# Designing a minibinder against MepB

The target, MepB protein from Erysipelothrix (possibly a single domain): MSEGIKLLCEEDISVDVISKDPFNKAYAGMNVLIANQFEFVFREGRSTPKKLGHFVTLWQKDSQGLKNIPYHQSDMKDGLIIYISDERDPGFFVVHIRDMDQFKILQSEHVPGKMGFRVYHPSILLTSSQAQKTQTKMKPYFISISDPNFKKRILSYCGA

The starting binder, 64 residues long: MSFSIVSKDKKEELLILIDALVYDPDATVKERINILKKIGKILANMSDEEIKKAFKEVREFLGQ

Predicted structure:
């Protein structure tokens, strides 16, 4: 069982696995039903050598099963939830689908989409301007497990 | 859950490194070289059969 899923359950948040993602397994890729209500794409971020932040993939096969393509905005119902395991401050980025366009991750008519991307824990000290912009943009969507209102905030963001 | 020949640590680490090499849109040349070096170290400690199997599983829809 994914560490992120275990933590949500320990915080008394119901999580049912709808399906496992065959292409993003290294990132615990799944579709999950949160609180019997919200269908989210689930990922766990992964560290890579000599680079800050956590890397995640979000790709699928095209209709012919031949090419790797990004997720399309129609492939995600309620949003994206990413678990970040951090020694000091583990937590979750929770981004509702209505807030996704700013990140340019999902493919749409005007956005090519991304097959992989990085997220940055709000406390990481970054030197790259591009990484700093990403961190700042995503910071409002981070919910620390140590937050005294963790469950309430997770559920609020899932419904946003 | 796979058994026997799946070294969860080696295969998963190799997959994550390849994914970052290919799909990290902001990766610099230096960062890509660092990833290639780590991949090389992992491969050097694997048999030909382990390598063939790891890359087959990385590139396929593997149900085990």
């Amino acid at each position: 069982m994914s560490e992120g899923i275990k933590l949500l359950c320990e915080e008394d948040i119901s999580v049912d696995v709808i399906s496992k993602d065959p292409f993003n397994k290294a990132y615990a890729g799944m579709n999950v039903l949160i609180a019997n209500q919200f269908e989210f794409v689930f990922r766990e971020g992964r560290s890579t050598p000599k680079k800050l932040g956590h890397f995640v993939t979000l790709w699928q096969k095209d209709s012919q099963g031949l090419k790797n393509i990004p997720y399309h905005q129609s492939d995600m119902k309620d949003g994206l939830i990413i678990y970040i395991s951090d020694e000091r401050d583990p937590g979750f980025f929770v981004v509702h689908i209505r807030d996704m366009d700013q990140f340019k991750i999902l493919q749409s008519e005007h956005v090519p989409g991304k097959m992989g991307f990085r997220v940055y824990h709000p406390s990481i000290l970054l030197t790259s301007s591009q990484a700093q912009k990403t961190q700042t943009k995503m910071k409002p969507y981070f919910i620390s497990i140590s937050d005294p209102n963790f469950k309430k905030r997770i559920l609020s963001y899932c419904g946003a | 859950m796979s058994f026997s020949i799946v070294s969860k640590d080696k295969k998963e680490e190799l997959l994550i490194l390849i994914d970052a090499l290919v799909y990290d849109p902001d990766a610099t040349v230096k960062e890509r070289i660092n990833i290639l070096k780590k991949i090389g170290k992992i491969l050097a400690n694997m048999s030909d059969e382990e390598i063939k199997k790891a890359f087959k599983e990385v590139r396929e829809f593997l149900g085990q």

On the target, the site combines strand residues, including Phe55, Trp59, Asn68 and Arg118, with loops bearing Phe23, Ala26, Tyr27, Arg46, Pro49, Lys50 and Lys51. All structures and binding effects here are computed estimates awaiting experimental confirmation. Each step modifies the incumbent, the best design so far.

## E31R/L62Y

If built, would E31R/L62Y outbind the incumbent?

Probably not; it is predicted to fall far short, with no reliable pose. Binder Glu31 forms a salt bridge with target Lys51, which arginine would plausibly repel. Binder Leu62 has no consistent contact, but its replacement could also contribute.

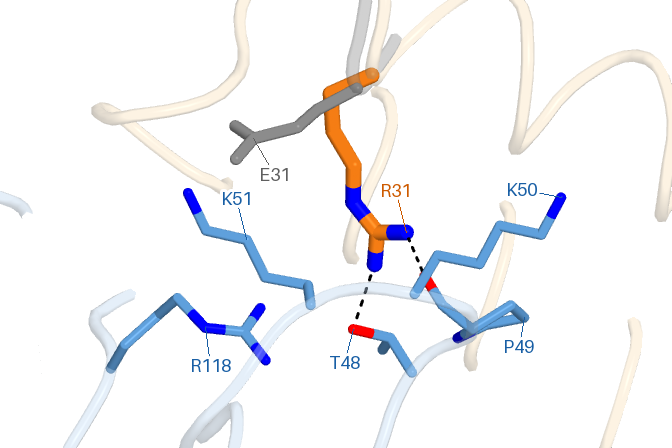
E31R near target Lys50 and Lys51, with the old side chain gray, the new one orange and target residues blue. The close-ups each come from a single predicted structure, whose polar contacts are dashed; a bond that most other predictions lack is treated as absent in the text.

## E12R/D24N/L62Y

How would E12R/D24N/L62Y affect complex formation?

It is predicted to be strongly disfavoured, and the binder cannot be placed confidently. Loop residue Asp24 pairs with target Lys51 and Arg118, and asparagine lacks the necessary charge. That may matter, though the other replacements cannot be cleared.

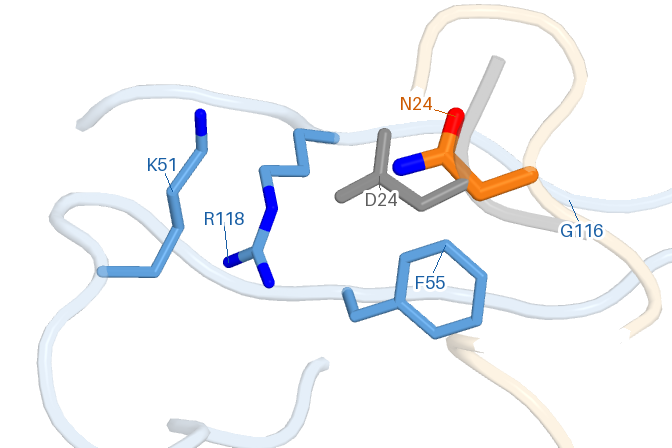
D24N beside target Lys51, Phe55 and Arg118.

## E12K/I16R/N34D

Is E12K/I16R/N34D going to bind worse?

Yes, by prediction, and its pose is uncertain. Ile16, on the binder's first helix, rests against target Ala26, Tyr27 and Arg46. Arginine would bring positive charge to a nonpolar contact beside another arginine.

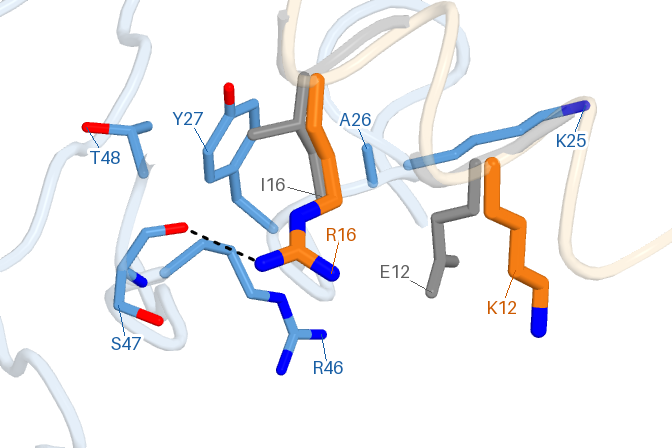
I16R and E12K near target Ala26, Tyr27 and Arg46.

## E12K/N34D

Which binds more strongly, E12K/N34D or the incumbent?

Neither; their predictions look equivalent, so the incumbent stays. Binder Lys12 still touches target Ala26, despite the like-charged Arg46 nearby, and binder Asp34 keeps the contact with target Lys50. This implicates I16R in the previous decline.

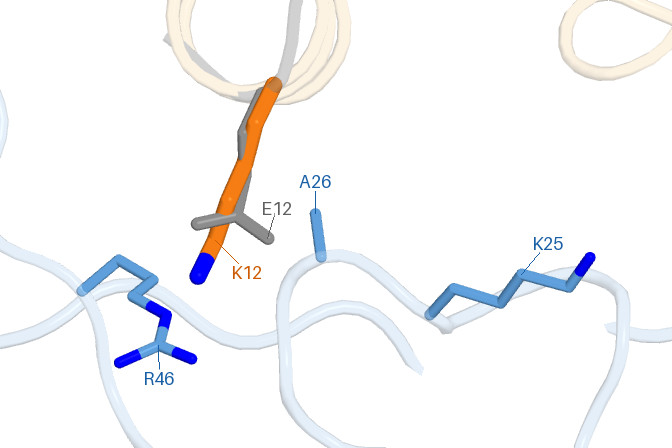
E12K near target Ala26 and Arg46.

## L17M/D24P/P25R

Does L17M/D24P/P25R make a weaker binder?

Yes, much weaker in the model, with no dependable pose. Proline removes binder Asp24's salt bridges, and shifting the loop's proline may distort its backbone. Binder Leu17's contact with target Pro49 could suffer too.

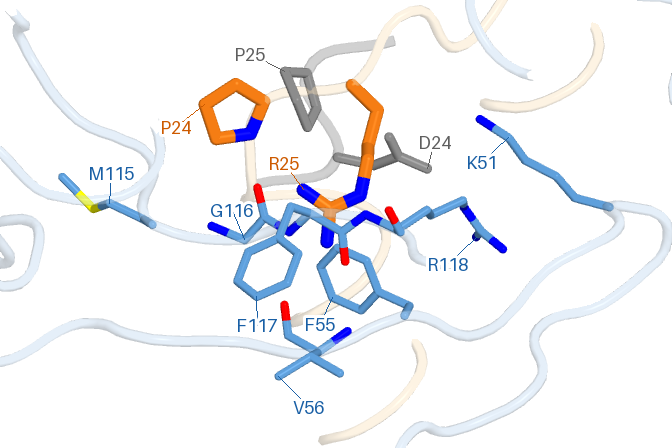
D24P and P25R laid onto the earlier pose, near target Lys51, Phe55 and Arg118.

## Y23Q/D24N

If you tried Y23Q/D24N, what would you anticipate?

A large predicted decline, again without a trustworthy pose. Binder Tyr23 lies against target Trp59 and Met115 and hydrogen-bonds to Asn68. Glutamine lacks that broad aromatic face, and the charge at position 24 disappears simultaneously.

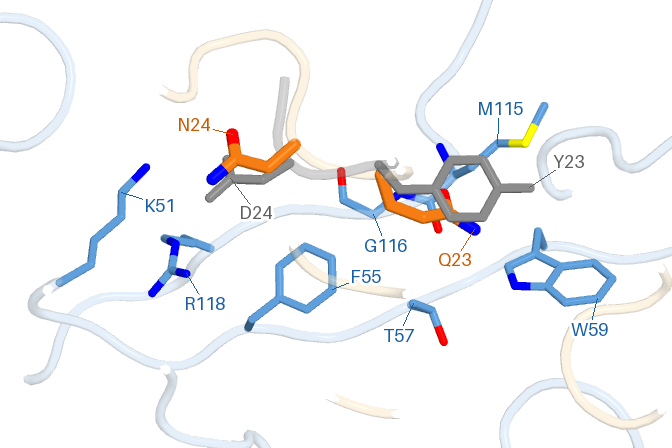
Y23Q and D24N laid onto the earlier pose, near target Trp59, Met115 and Arg118.

## L15F/Y23H

Would an L15F/Y23H variant beat the incumbent?

Probably not; modelled binding falls and the placement is unclear. Binder Leu15 only grazes target Tyr27, so the likelier cause is histidine, whose shorter side chain may miss tyrosine's partners.

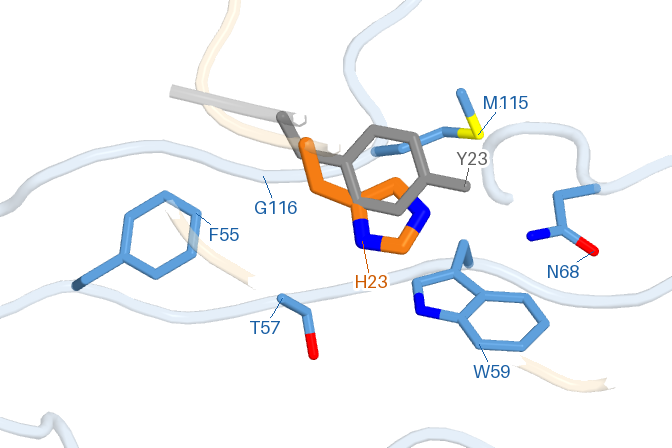
Y23H near target Trp59, Asn68 and Met115.

## K38V/E60R

What would K38V/E60R do to complex formation?

It is predicted to be favoured, and both replacements carry forward. Val38, on the binder's second helix, keeps the contact with target Pro49 while shedding a positive charge near a lysine-rich loop. Binder position 60, previously without a lasting contact, gains a backbone hydrogen bond to target Lys61. Either could be responsible.

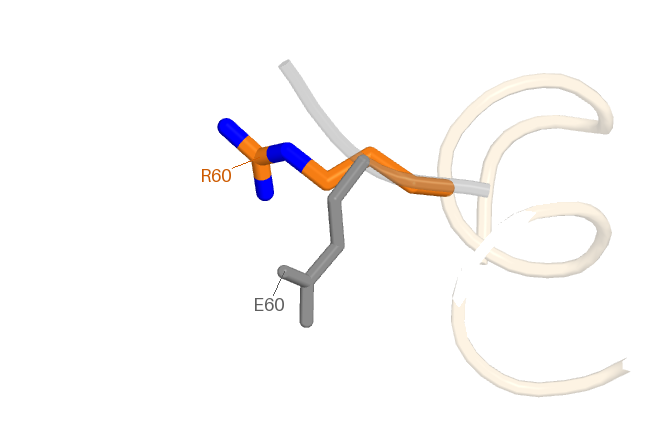
E60R, with no target residue close enough to be drawn.

## I5E/E12K

Will I5E/E12K bind worse?

No, about equally by prediction, and neither replacement is kept. Binder position 5 has no regular target contact with either side chain, and Lys12 again sits against target Ala26, near Arg46.

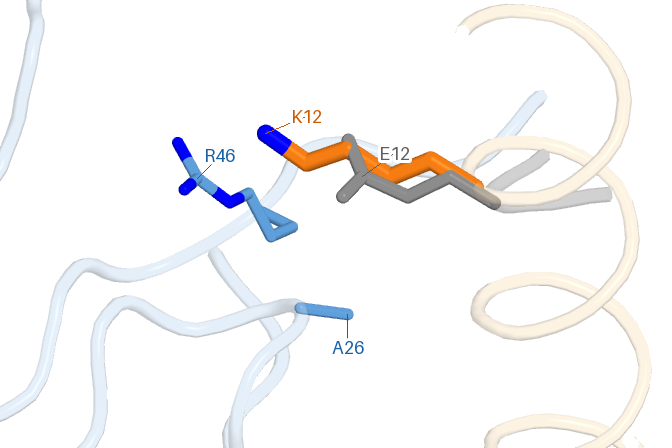
E12K beside target Ala26 and Arg46.

## D19S/A27L/F61V

How does D19S/A27L/F61V rank against the incumbent?

The variant appears stronger in the model and becomes the incumbent. Binder Leu27 leans on target Lys51, which alanine hardly reached, and binder Asp26 gains a backbone hydrogen bond to that lysine, although Asp24 loses its salt bridge there.

Binder Ser19 still touches target Tyr27 but gives up aspartate's hydrogen bond and its contacts with Phe55 and Thr57. Binder Val61 loses packing against target Phe23 and Trp59. Better packing around Lys51, or removing a charge beside aromatic rings, may outweigh these losses.

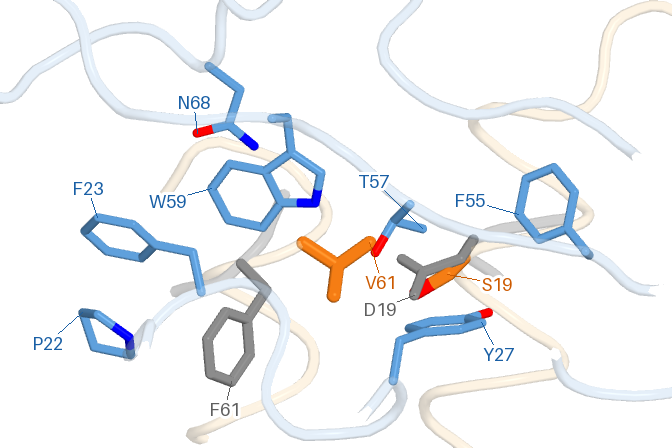
D19S and F61V near target Phe23, Tyr27, Phe55 and Trp59.

## E12K/I42V

Does E12K/I42V weaken binding?

No, predicted binding strengthens, and both replacements are kept. Binder Lys12 sits by target Ala26 and Arg46 as in earlier variants, and position 42 has no stable target contact before or after. Binder Ser19 now hydrogen-bonds to target Tyr27 instead of packing against it, but the contacts do not clearly explain the gain.

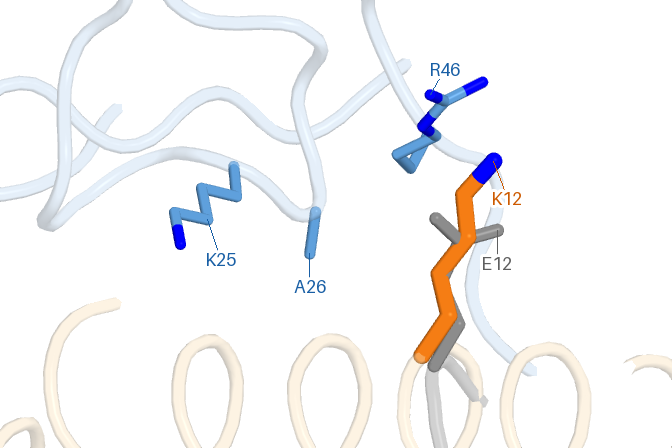
E12K next to target Ala26 and Arg46.

## K12Q/I16A/E31D

What would you expect from K12Q/I16A/E31D?

A decline in predicted binding. Binder Gln12 hydrogen-bonds to the backbone of target Ala26, and binder Asp31 preserves the salt bridge to target Lys51. Binder Ala16, however, loses isoleucine's packing against target Tyr27, and Ser19's hydrogen bond goes too. The smaller nonpolar side chain is a plausible cause.

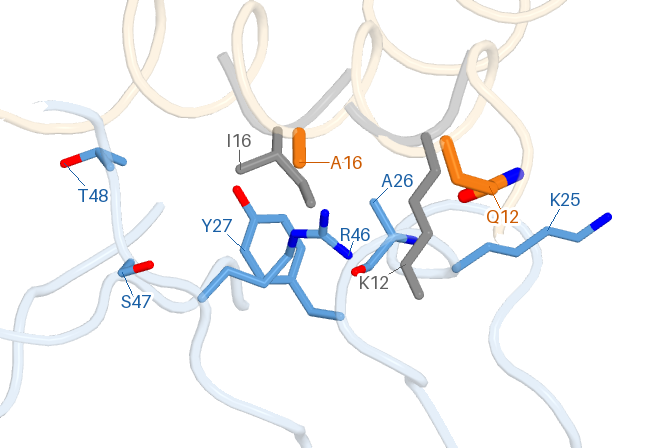
I16A and K12Q near target Ala26, Tyr27 and Arg46.

## E31Q/L62I

Assuming E31Q/L62I were built, would it beat the incumbent?

Probably not; they are predicted to be even, so the incumbent remains. Binder Gln31 touches target Lys51 without a salt bridge, while binder Asp24 regains its own, perhaps compensating. Binder position 62 just brushes target Asn68 either way.

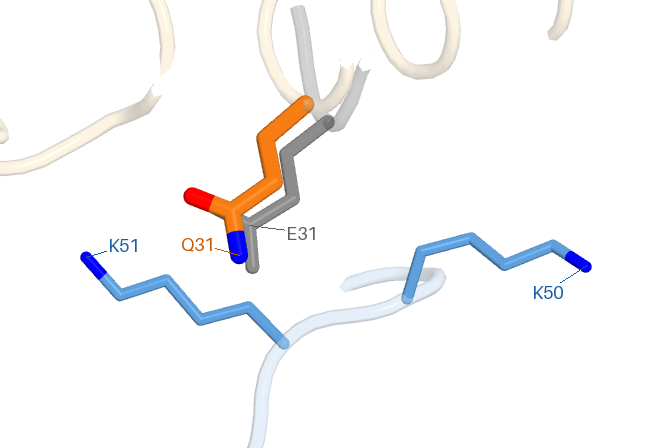
E31Q beside target Lys50 and Lys51.

## K11L/L15M

How would complex formation respond to K11L/L15M?

It is predicted to be favoured, making this the incumbent. Binder Met15 settles against target Ala26, which leucine scarcely met; position 11 remains without a consistent contact. Binder Ile35 now reaches target Pro49, and binder Val61 meets target Phe23 and Trp59, while Arg60 loses contacts. The added nonpolar packing may explain the improvement.

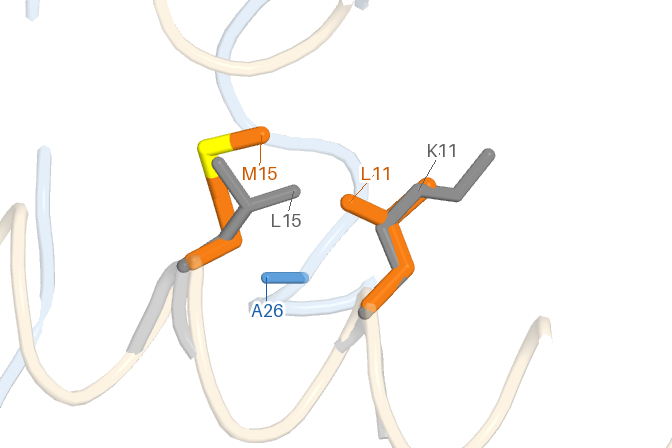
L15M and K11L, with target Ala26.

## A20E/T28S

Is A20E/T28S going to bind worse?

Yes, far worse in the prediction. Binder Ala20 rests on target Phe55. Glutamate keeps that contact and adds a hydrogen bond to target Thr48 and a salt bridge to Arg118. Yet binder Met15 and Ile35 lose their packing and Ser19 its hydrogen bond, suggesting that the larger side chain shifts the binder. Neither residue at binder position 28 holds a target contact.

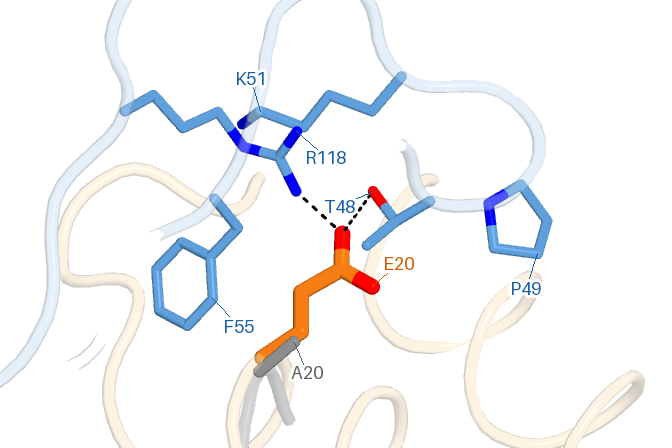
A20E among target Thr48, Phe55 and Arg118.

## A20E/I51L

Which is the stronger binder, A20E/I51L or the incumbent?

The incumbent, by prediction. Binder Glu20 forms the same polar bonds, with the same losses elsewhere, while position 51 has no steady contact either way. Burying a charged group beside target Phe55 may cost more than its bonds repay.

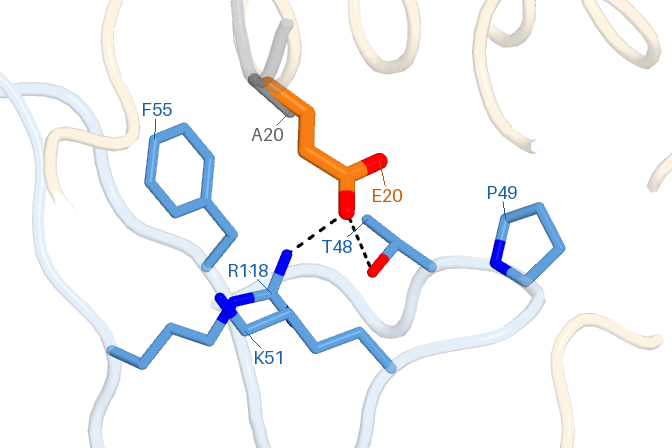
A20E near target Thr48, Phe55 and Arg118.

## S2K/A20E

Does S2K/A20E make a weaker binder?

Yes, modelled binding is weaker. Binder position 2 stays disengaged, and Glu20 again bonds to target Thr48 and Arg118, while binder Ile16 and Ser19 lose their hydrogen bonds to target Tyr27. Declines with three different companion replacements point to A20E.

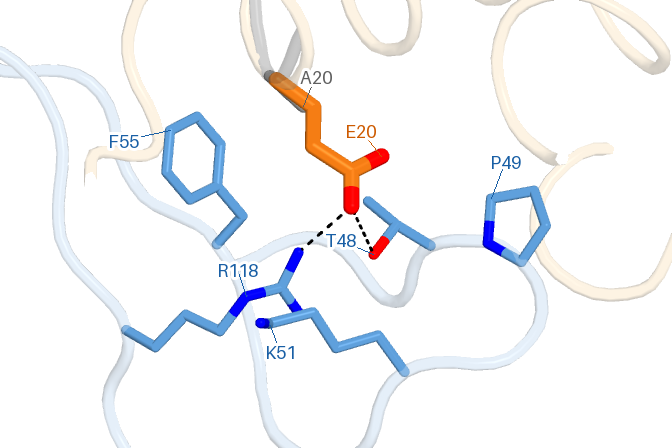
A20E beside target Thr48, Phe55 and Arg118.

## What MepB wants from a binder

The best design carries K11L/E12K/L15M/D19S/A27L/K38V/I42V/E60R/F61V. It has a confidently modelled interface and is predicted to bind far better than the start.

Its sequence: MSFSIVSKDKLKELMILISALVYDPDLTVKERINILKVIGKVLANMSDEEIKKAFKEVRRVLGQ

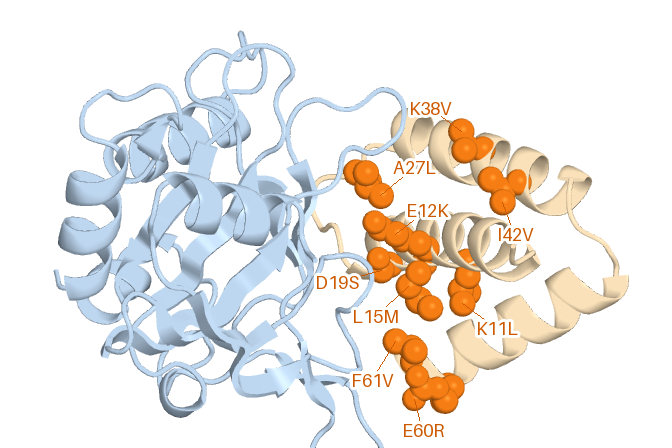
The final complex, with the target pale blue, the binder pale orange and side chains that differ from the start as orange spheres.

The predictions favour a first helix with a bulky nonpolar residue at 16 against target Tyr27, a small one at 20 against Phe55, and tyrosine at 23 against Trp59 and Met115. In the following loop, they favour Asp24 paired with target Arg118. Around this core, the better designs place binder Met15 on target Ala26, Leu27 on Lys51, and Leu17, Ile35 and Val38 on Pro49. Binder position 12 tolerates either charge, and 31 can be acidic or neutral.

The models argue against arginine at binder position 16 and glutamate at 20, even though the latter adds polar bonds. Less certainly, since these replacements came with others, they discourage alanine at 16, arginine at 31, tyrosine at 62, and replacing Tyr23 or Asp24.